A nanobody against a HigA family antidote protein

A phenylalanine on a helix, with its broad aromatic face, marked this site on the HigA family addiction module antidote protein from Rhodospirillales. All structures and binding effects described here were predicted by computer, and none was measured in a laboratory.

Target sequence: MTRPNIHPGELLTEEFLKPIGVTTDDLARGLKVPHETISAIVGGRRGVCVDTALRLSRYFGTSDRFWLEAQLCYDLEHARGQAHTIQSEVKPLNPAA

Starting nanobody: QVKLQQSGGGLVQPGGSLRLSCAASESINGFYIMGWYRQAPGNQRELVATITSRGRIHYADSVKGRFTISRDNAKNTVYLQMNNLEPGDTAVYYCNLRIFDSPSGIDDYWGQGTQVTVSS

Predicted starting complex, target first:
């Protein structure tokens, strides 16, 4: 718990688009994805799927894992409330005898 | 840790020119954004100009055509050439380096700041 996880859309907007002067229209065009995909991500209504993550990494020049890891960290943080339910429903695999 | 050393700045008359420099203490691998922000008294820090590791340049509208950002990769240094300075350009100018794919994901480094004053 060193810092809060933010939605990948906020990460995209504040750390990439604003500093380099790329609009959401420019981004959608450059990624070859529908504008609705980008606007939903920026608005926090949609996560970054694998296809979009790889397009983002290629477009900006970050590692292939950057956006995938950002989305993973966000999803894991937001899944903490489910942990007790999952642990009660799913038992660990029994060790070999 | 990366250190940013700023130089340049000072007092100049309207219409004059200044050049700011910002040297990073080591070369940076991977994607980064480096650039200049400024803050006048009573205002929020605002973007002036940026350059990415791949060479994409962006300027704020208020400085476009008057300021030029450039990079010398051999010296790990970015420069801001400021021409036709106006009193509204008076501010503390900060160099910023934002590194992606560091061990912590994203690292921001800021220079110490340098005063630019445009007055008669």
């Amino acid at each position: 718990m060193t810092r809060p996880n933010i939605h990948p859309g906020e990460l995209l907007t504040e750390e990439f688009l604003k500093p380099i002067g790329v609009t959401t229209d420019d981004l959608a065009r450059g990624l070859k994805v529908p504008h609705e995909t980008i606007s939903a991500i920026v608005g926090g209504r949609r996560g970054v799927c694998v296809d979009t993550a790889l397009r983002l990494s290629r477009y900006f020049g970050t590692s292939d894992r950057f956006w995938l890891e950002a989305q993973l960290c966000y999803d894991l943080e937001h899944a903490r409330g489910q942990a007790h339910t999952i642990q009660s429903e799913v038992k660990p695999l029994n060790p070999a005898a | 840790q990366v250190k940013l050393q700023q130089s340049g700045g000072g007092l100049v008359q309207p219409g004059g020119s200044l050049r700011l420099s910002c040297a990073a203490s080591e070369s940076i691998n991977g994607f980064y954004i480096m650039g200049w922000y400024r803050q006048a008294p009573g205002n929020q820090r605002e973007l002036v100009a940026t350059i990415t590791s791949r060479g994409r340049i962006h300027y704020a509208d208020s400085v476009k055509g008057r300021f030029t950002i450039s990079r010398d990769n051999a010296k790990n240094t970015v420069y801001l050439q400021m021409n036709n300075l106006e009193p509204g350009d008076t501010a503390v100018y900060y160099c910023n380096l934002r590194i992606f794919d560091s061990p912590s994901g994203i690292d921001d480094y800021w220079g110490q700041g340098t005063q630019v004053t445009v007055s008669s």

Residues are numbered sequentially along each chain, without an antibody numbering scheme. Target residues are labelled as such, and all others belong to the nanobody.

The phenylalanine, target F66, met F100 and I106 of CDR3. F31 of CDR1 lay against target F16, F60, G61 and T62, while CDR2 covered target P19 to V22. Each variant was made from the working design, the best so far, and compared with it.

1. R98K and S104G, both in CDR3, were predicted to boost binding. Lysine kept the arginine's salt bridge to target E15 and also nestled against that residue. Where serine had only grazed target R3, glycine made a backbone hydrogen bond to it, perhaps through greater flexibility. Either change could have helped, and both entered the working design.

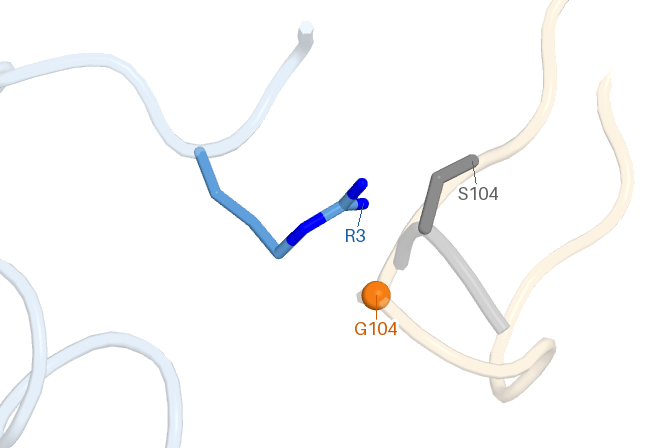
S104G beside target R3, with the old side chain gray, the new one orange and target residues blue. In every panel, a dashed line is a polar contact in that particular model; a bond that most other predictions lack is treated as absent in the text.

2. With F31L and I106Q, predicted binding was much weaker, and no reliable complex emerged. Leucine offered less surface than the ring that had lain against target F16 and F60. Glutamine put a polar amide where isoleucine had met target E15 and F66. Both changes plausibly cost nonpolar contact, and both were dropped.

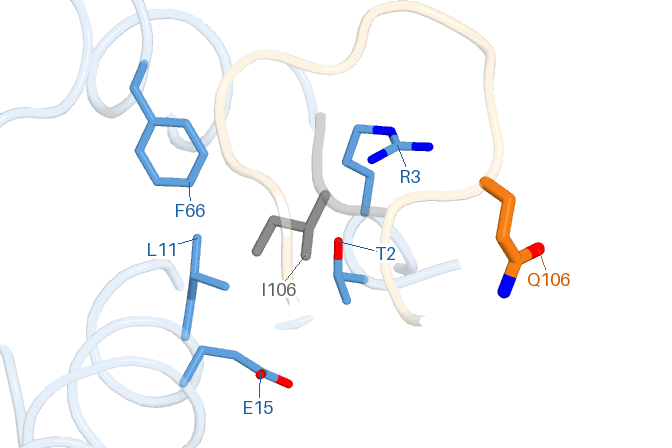
I106Q laid onto the earlier pose, near target R3, L11, E15 and F66.

3. H58E in CDR2, with the reversion G104S, sent computed binding sharply down and left the pose uncertain. H58 had rested against target I20 and G21, which offered no charge to balance a carboxylate. Since the starting design had accommodated S104, glutamate was the likelier cause. Neither change was kept.

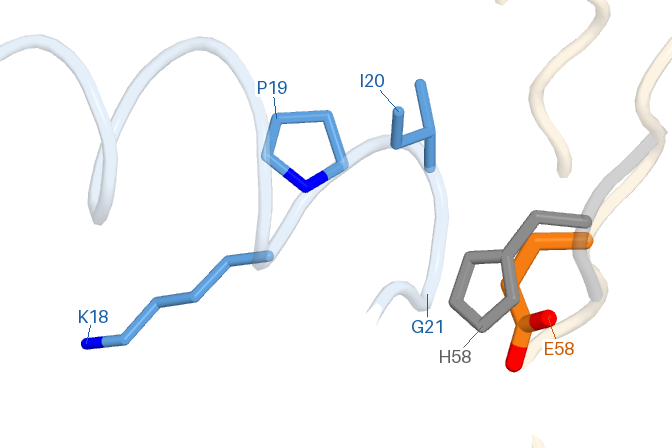
H58E beside target K18, P19, I20 and G21.

4. The predicted effect of I33P and P103L was strongly negative. Proline lost the isoleucine's contacts with target P19 and I20. L103 reached target E69 and made a backbone hydrogen bond to target R3, while I106 left target F66. Loss of nonpolar cover may have outweighed the new contacts, and the variant was set aside.

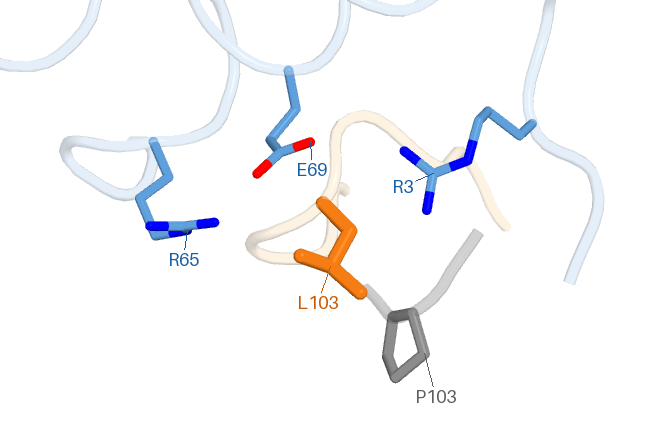
P103L near target R3, R65 and E69, with the old binder laid onto the new pose.

5. T52N and D101T were predicted to diminish binding greatly, and the nanobody could not be placed with confidence. T52 had touched target I20, and asparagine lacked its methyl group. D101 had hydrogen-bonded to target S63 and leaned against target F66. The two effects could not be separated, and the working design stood.

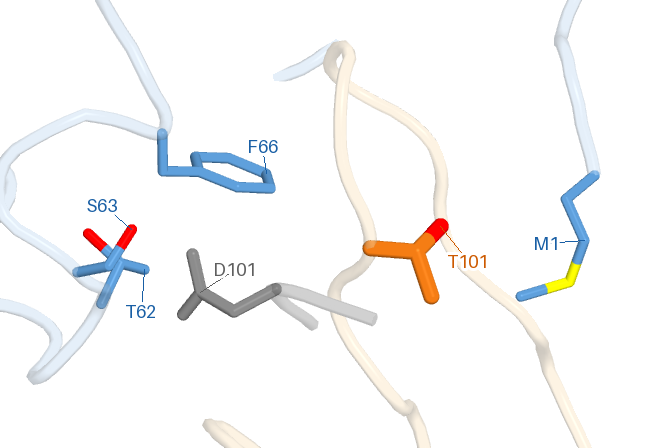
D101T near target T62, S63 and F66.

6. Computed binding fell steeply with F100N and I106V, which gave no dependable pose. F100 had bridged target F16 and F66, an aromatic patch that a small amide would cover poorly. Valine also shortened the side chain facing target E15 and F66. The pair was discarded.

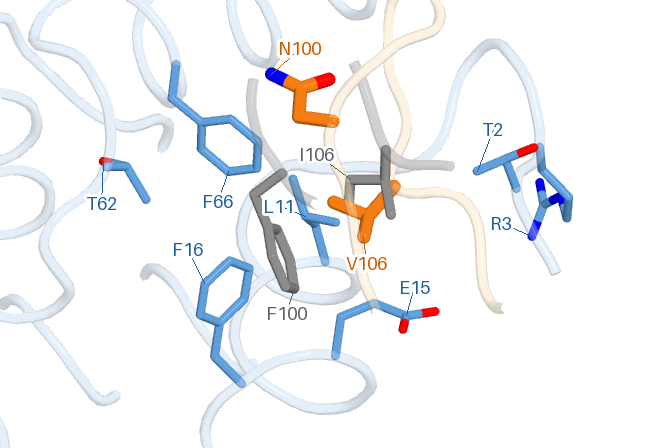
F100N and I106V near target E15, F16 and F66.

7. Predicted binding was stronger with D101E and G105D. Glutamate gave up the aspartate's hydrogen bonds to target S63, and D105 made no lasting contact. Elsewhere, P103 settled against target F66 and E69, and F100 against target E15, although I106 left target F66 and K98 eased away from target E15. The benefit may have come from a reseated CDR3. This variant became the working design.

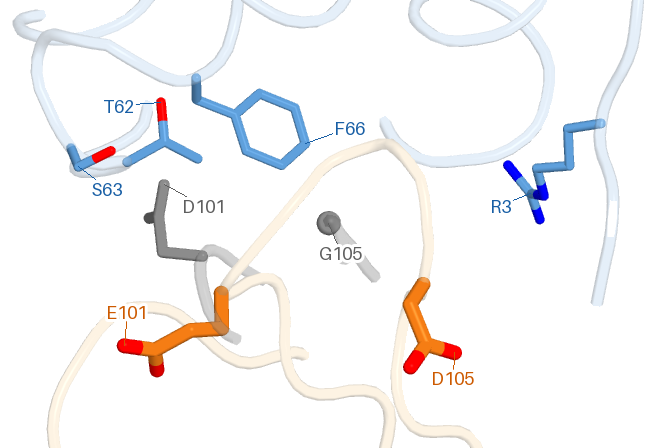
D101E and G105D near target R3, S63 and F66.

8. F31I and R56I had a large negative predicted effect, with no trustworthy placement on the target. Branched isoleucine could not reproduce the flat face of F31 against target F16 and F60, suggesting that shape mattered as well as hydrophobicity. R56I also shortened a side chain that had reached target I20. Neither was retained.

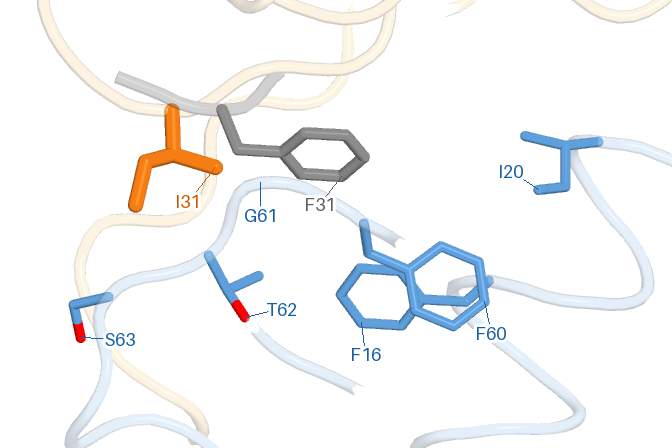
F31I among target F16, I20, F60, G61 and T62.

9. K98N and P103M made predicted binding far weaker, and the pose was unresolved. Neutral asparagine could not replace the salt bridge to target E15. Methionine exchanged a compact ring, seated against target F66, E69 and A70, for a flexible chain. Either could account for the result, and K98 and P103 stayed.

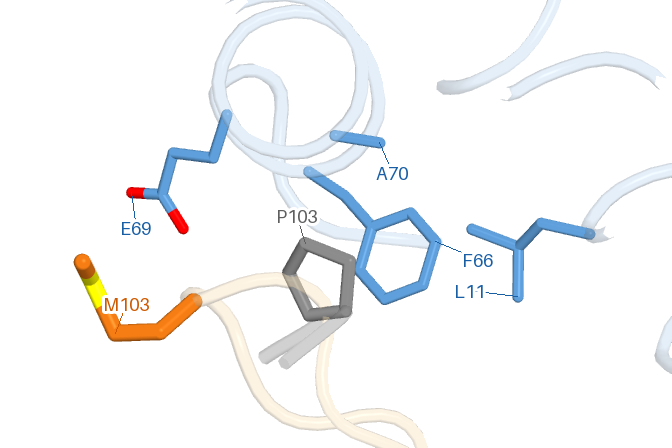
P103M laid onto the earlier pose, near target L11, F66, E69 and A70.

10. Computed binding went down with S102N and P103S. Asparagine gained a hydrogen bond to target S63, but S103 only brushed target E69 and A70 and lost the proline's contact with target F66. The polar gain apparently did not repay the lost fit, so the variant was not adopted.

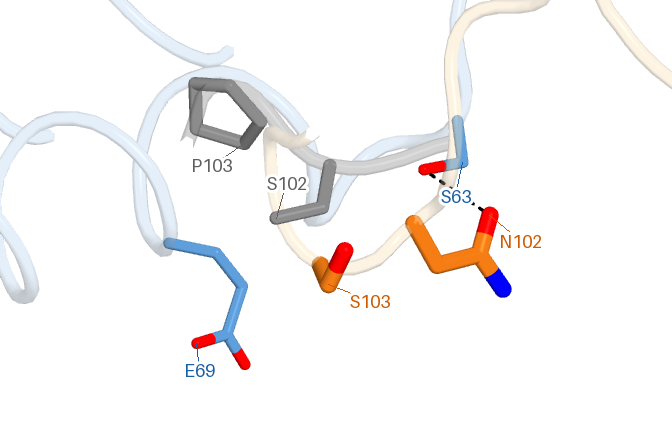
S102N and P103S near target S63 and E69, with the old binder laid onto the new pose.

11. F100K and P103D were predicted to diminish binding severely, and no convincing complex formed. Both put charges where nonpolar rings had met target F66. Such groups are costly to strip of water, and D103 might also have been repelled by target E69. The rings were kept.

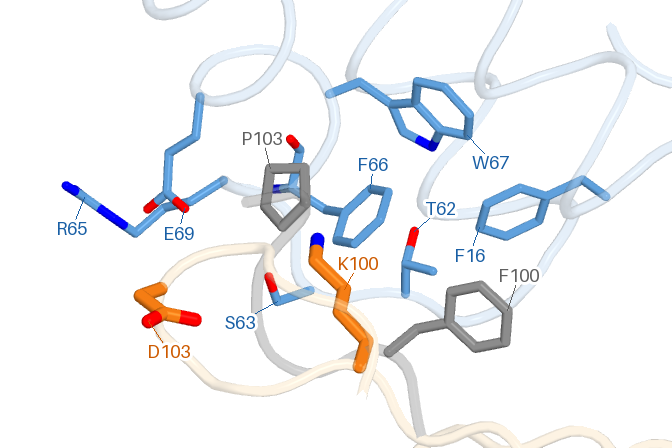
F100K and P103D laid onto the earlier pose, near target F16, F66 and E69.

12. For T50D and T52I in CDR2, the predicted effect was heavily negative. Aspartate lost the threonine's hydrogen bond to the backbone of target P19, probably because a carboxylate cannot donate to a carbonyl. I52 still touched target I20, but R56 no longer did. Both threonines remained.

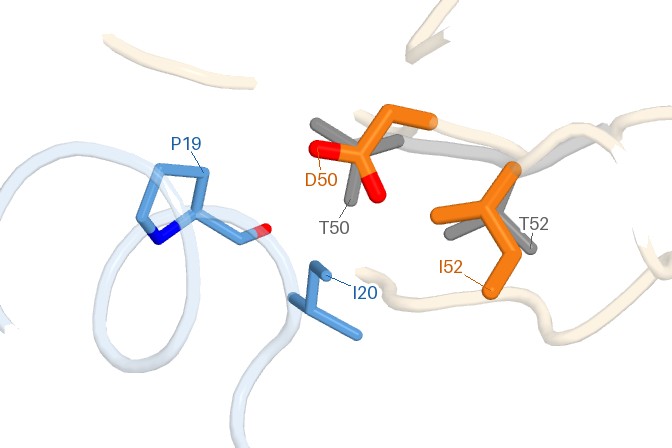
T50D and T52I beside target P19 and I20.

13. G104S and D107E raised computed binding. S104 only skimmed target T2 and R3, much as glycine had by now only skimmed target M1 and R3. Residue 107 had no persistent contact before or after. K98 regained its close fit against target E15, but the changed residues' own contacts did not explain the gain. Both changes were carried forward.

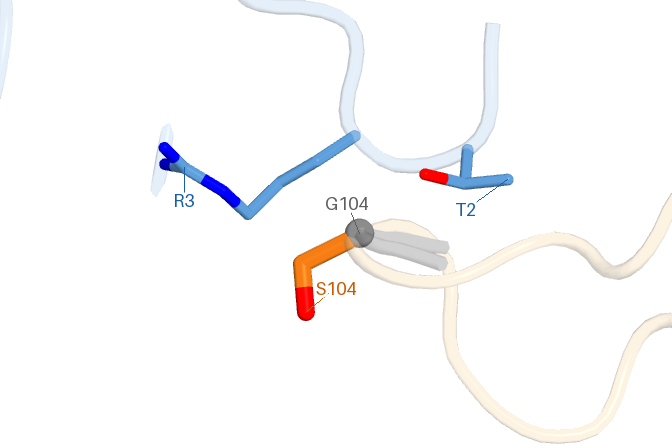
G104S beside target T2 and R3.

14. Predicted binding was much weaker with T52K and S104G, and the binding mode was left in doubt. Lysine put a long, charged side chain where threonine had met target I20. Earlier working designs had carried G104, so suspicion fell mainly on the lysine. The variant was abandoned.

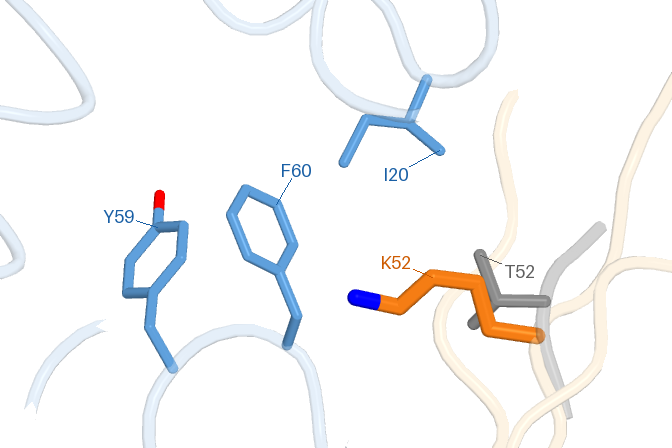
T52K near target I20, Y59 and F60.

15. F31N and S104W drove computed binding far down, without a credible pose. Asparagine removed the ring facing target F16 and F60, and tryptophan added bulk at a marginal contact with target T2 and R3. Every replacement of F31 had now fared badly, though always beside another change. The working design was unaltered.

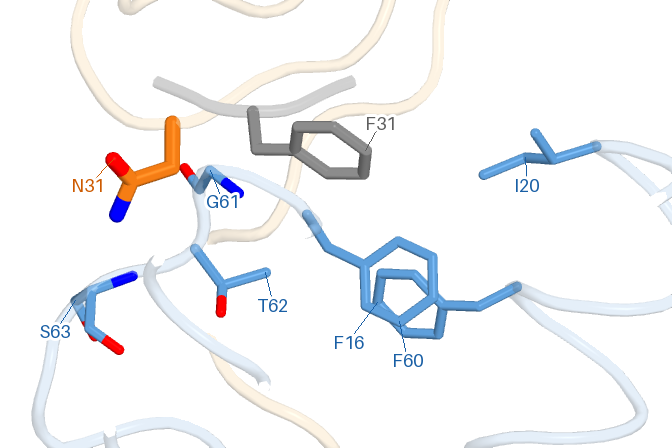
F31N among target F16, I20, F60, G61 and T62.

16. T52M and S104N were predicted to diminish binding substantially. Methionine lost the threonine's contact with target I20 and merely grazed target F60, while N104 lay loosely near target N5 and C73. L47 left target P19 and K98 loosened against target E15, suggesting a shifted interface. Neither change was taken up.

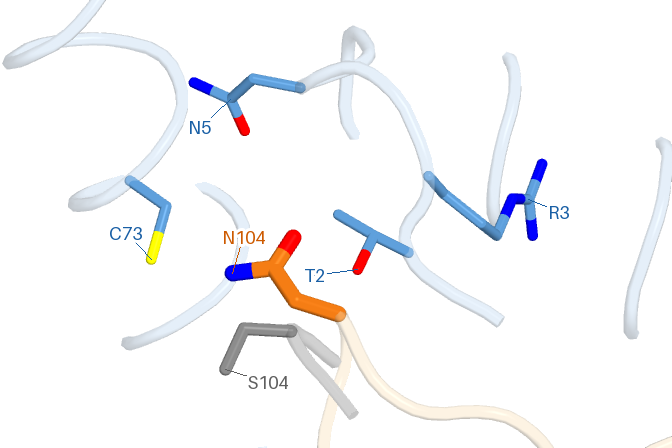
S104N near target T2, R3, N5 and C73.

17. The predicted effect of K98R and S102N was markedly negative. Arginine preserved the salt bridge to target E15 but lost the lysine's snug contact, and N102 hardly touched target F66. The result agreed with variant 1 in suggesting a preference for lysine, although these small contact differences did not explain its size. Both changes were dropped.

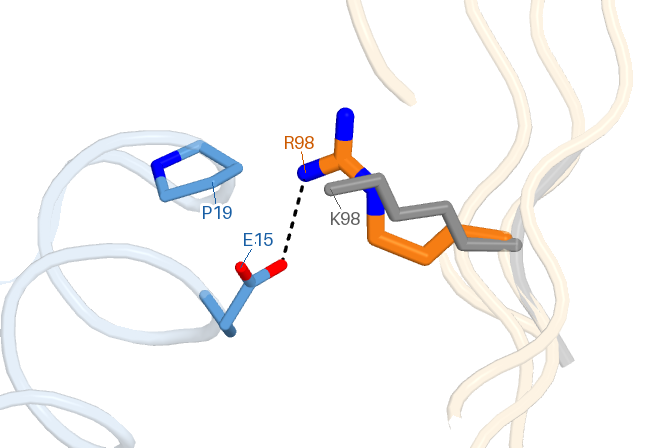
K98R beside target E15 and P19.

Variant 13 was the best overall, with a confidently modelled interface and much stronger predicted binding than the start. It carried R98K, D101E, G105D and D107E, with position 104 back at serine.

Final nanobody: QVKLQQSGGGLVQPGGSLRLSCAASESINGFYIMGWYRQAPGNQRELVATITSRGRIHYADSVKGRFTISRDNAKNTVYLQMNNLEPGDTAVYYCNLKIFESPSDIEDYWGQGTQVTVSS

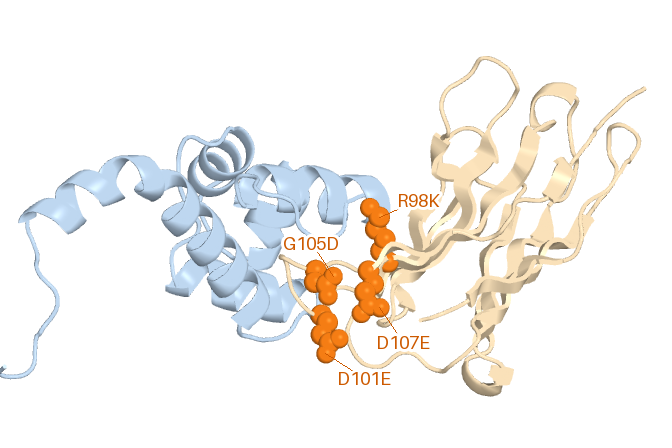
The final complex, with the target pale blue, the nanobody pale orange and side chains that differ from the start as orange spheres.

The predictions favored rings against the target's aromatic surface: F31 against target F16 and F60, F100 between target F16 and F66, and P103 against target F66, E69 and A70. They favored a positive charge at 98, preferably lysine, for target E15. Along target P19 to G21, they favored contact from I33, L47 and H58, a hydroxyl donor at 50 and a compact threonine at 52. Acidic residues were accommodated at 101, 105 and 107, where direct contact was slight or absent.

Because changes came in pairs, these preferences remained inferences. The predictions argued against replacing the rings, putting charges at 50, 52 or 58, enlarging residue 52, or trading a close nonpolar fit for a new hydrogen bond.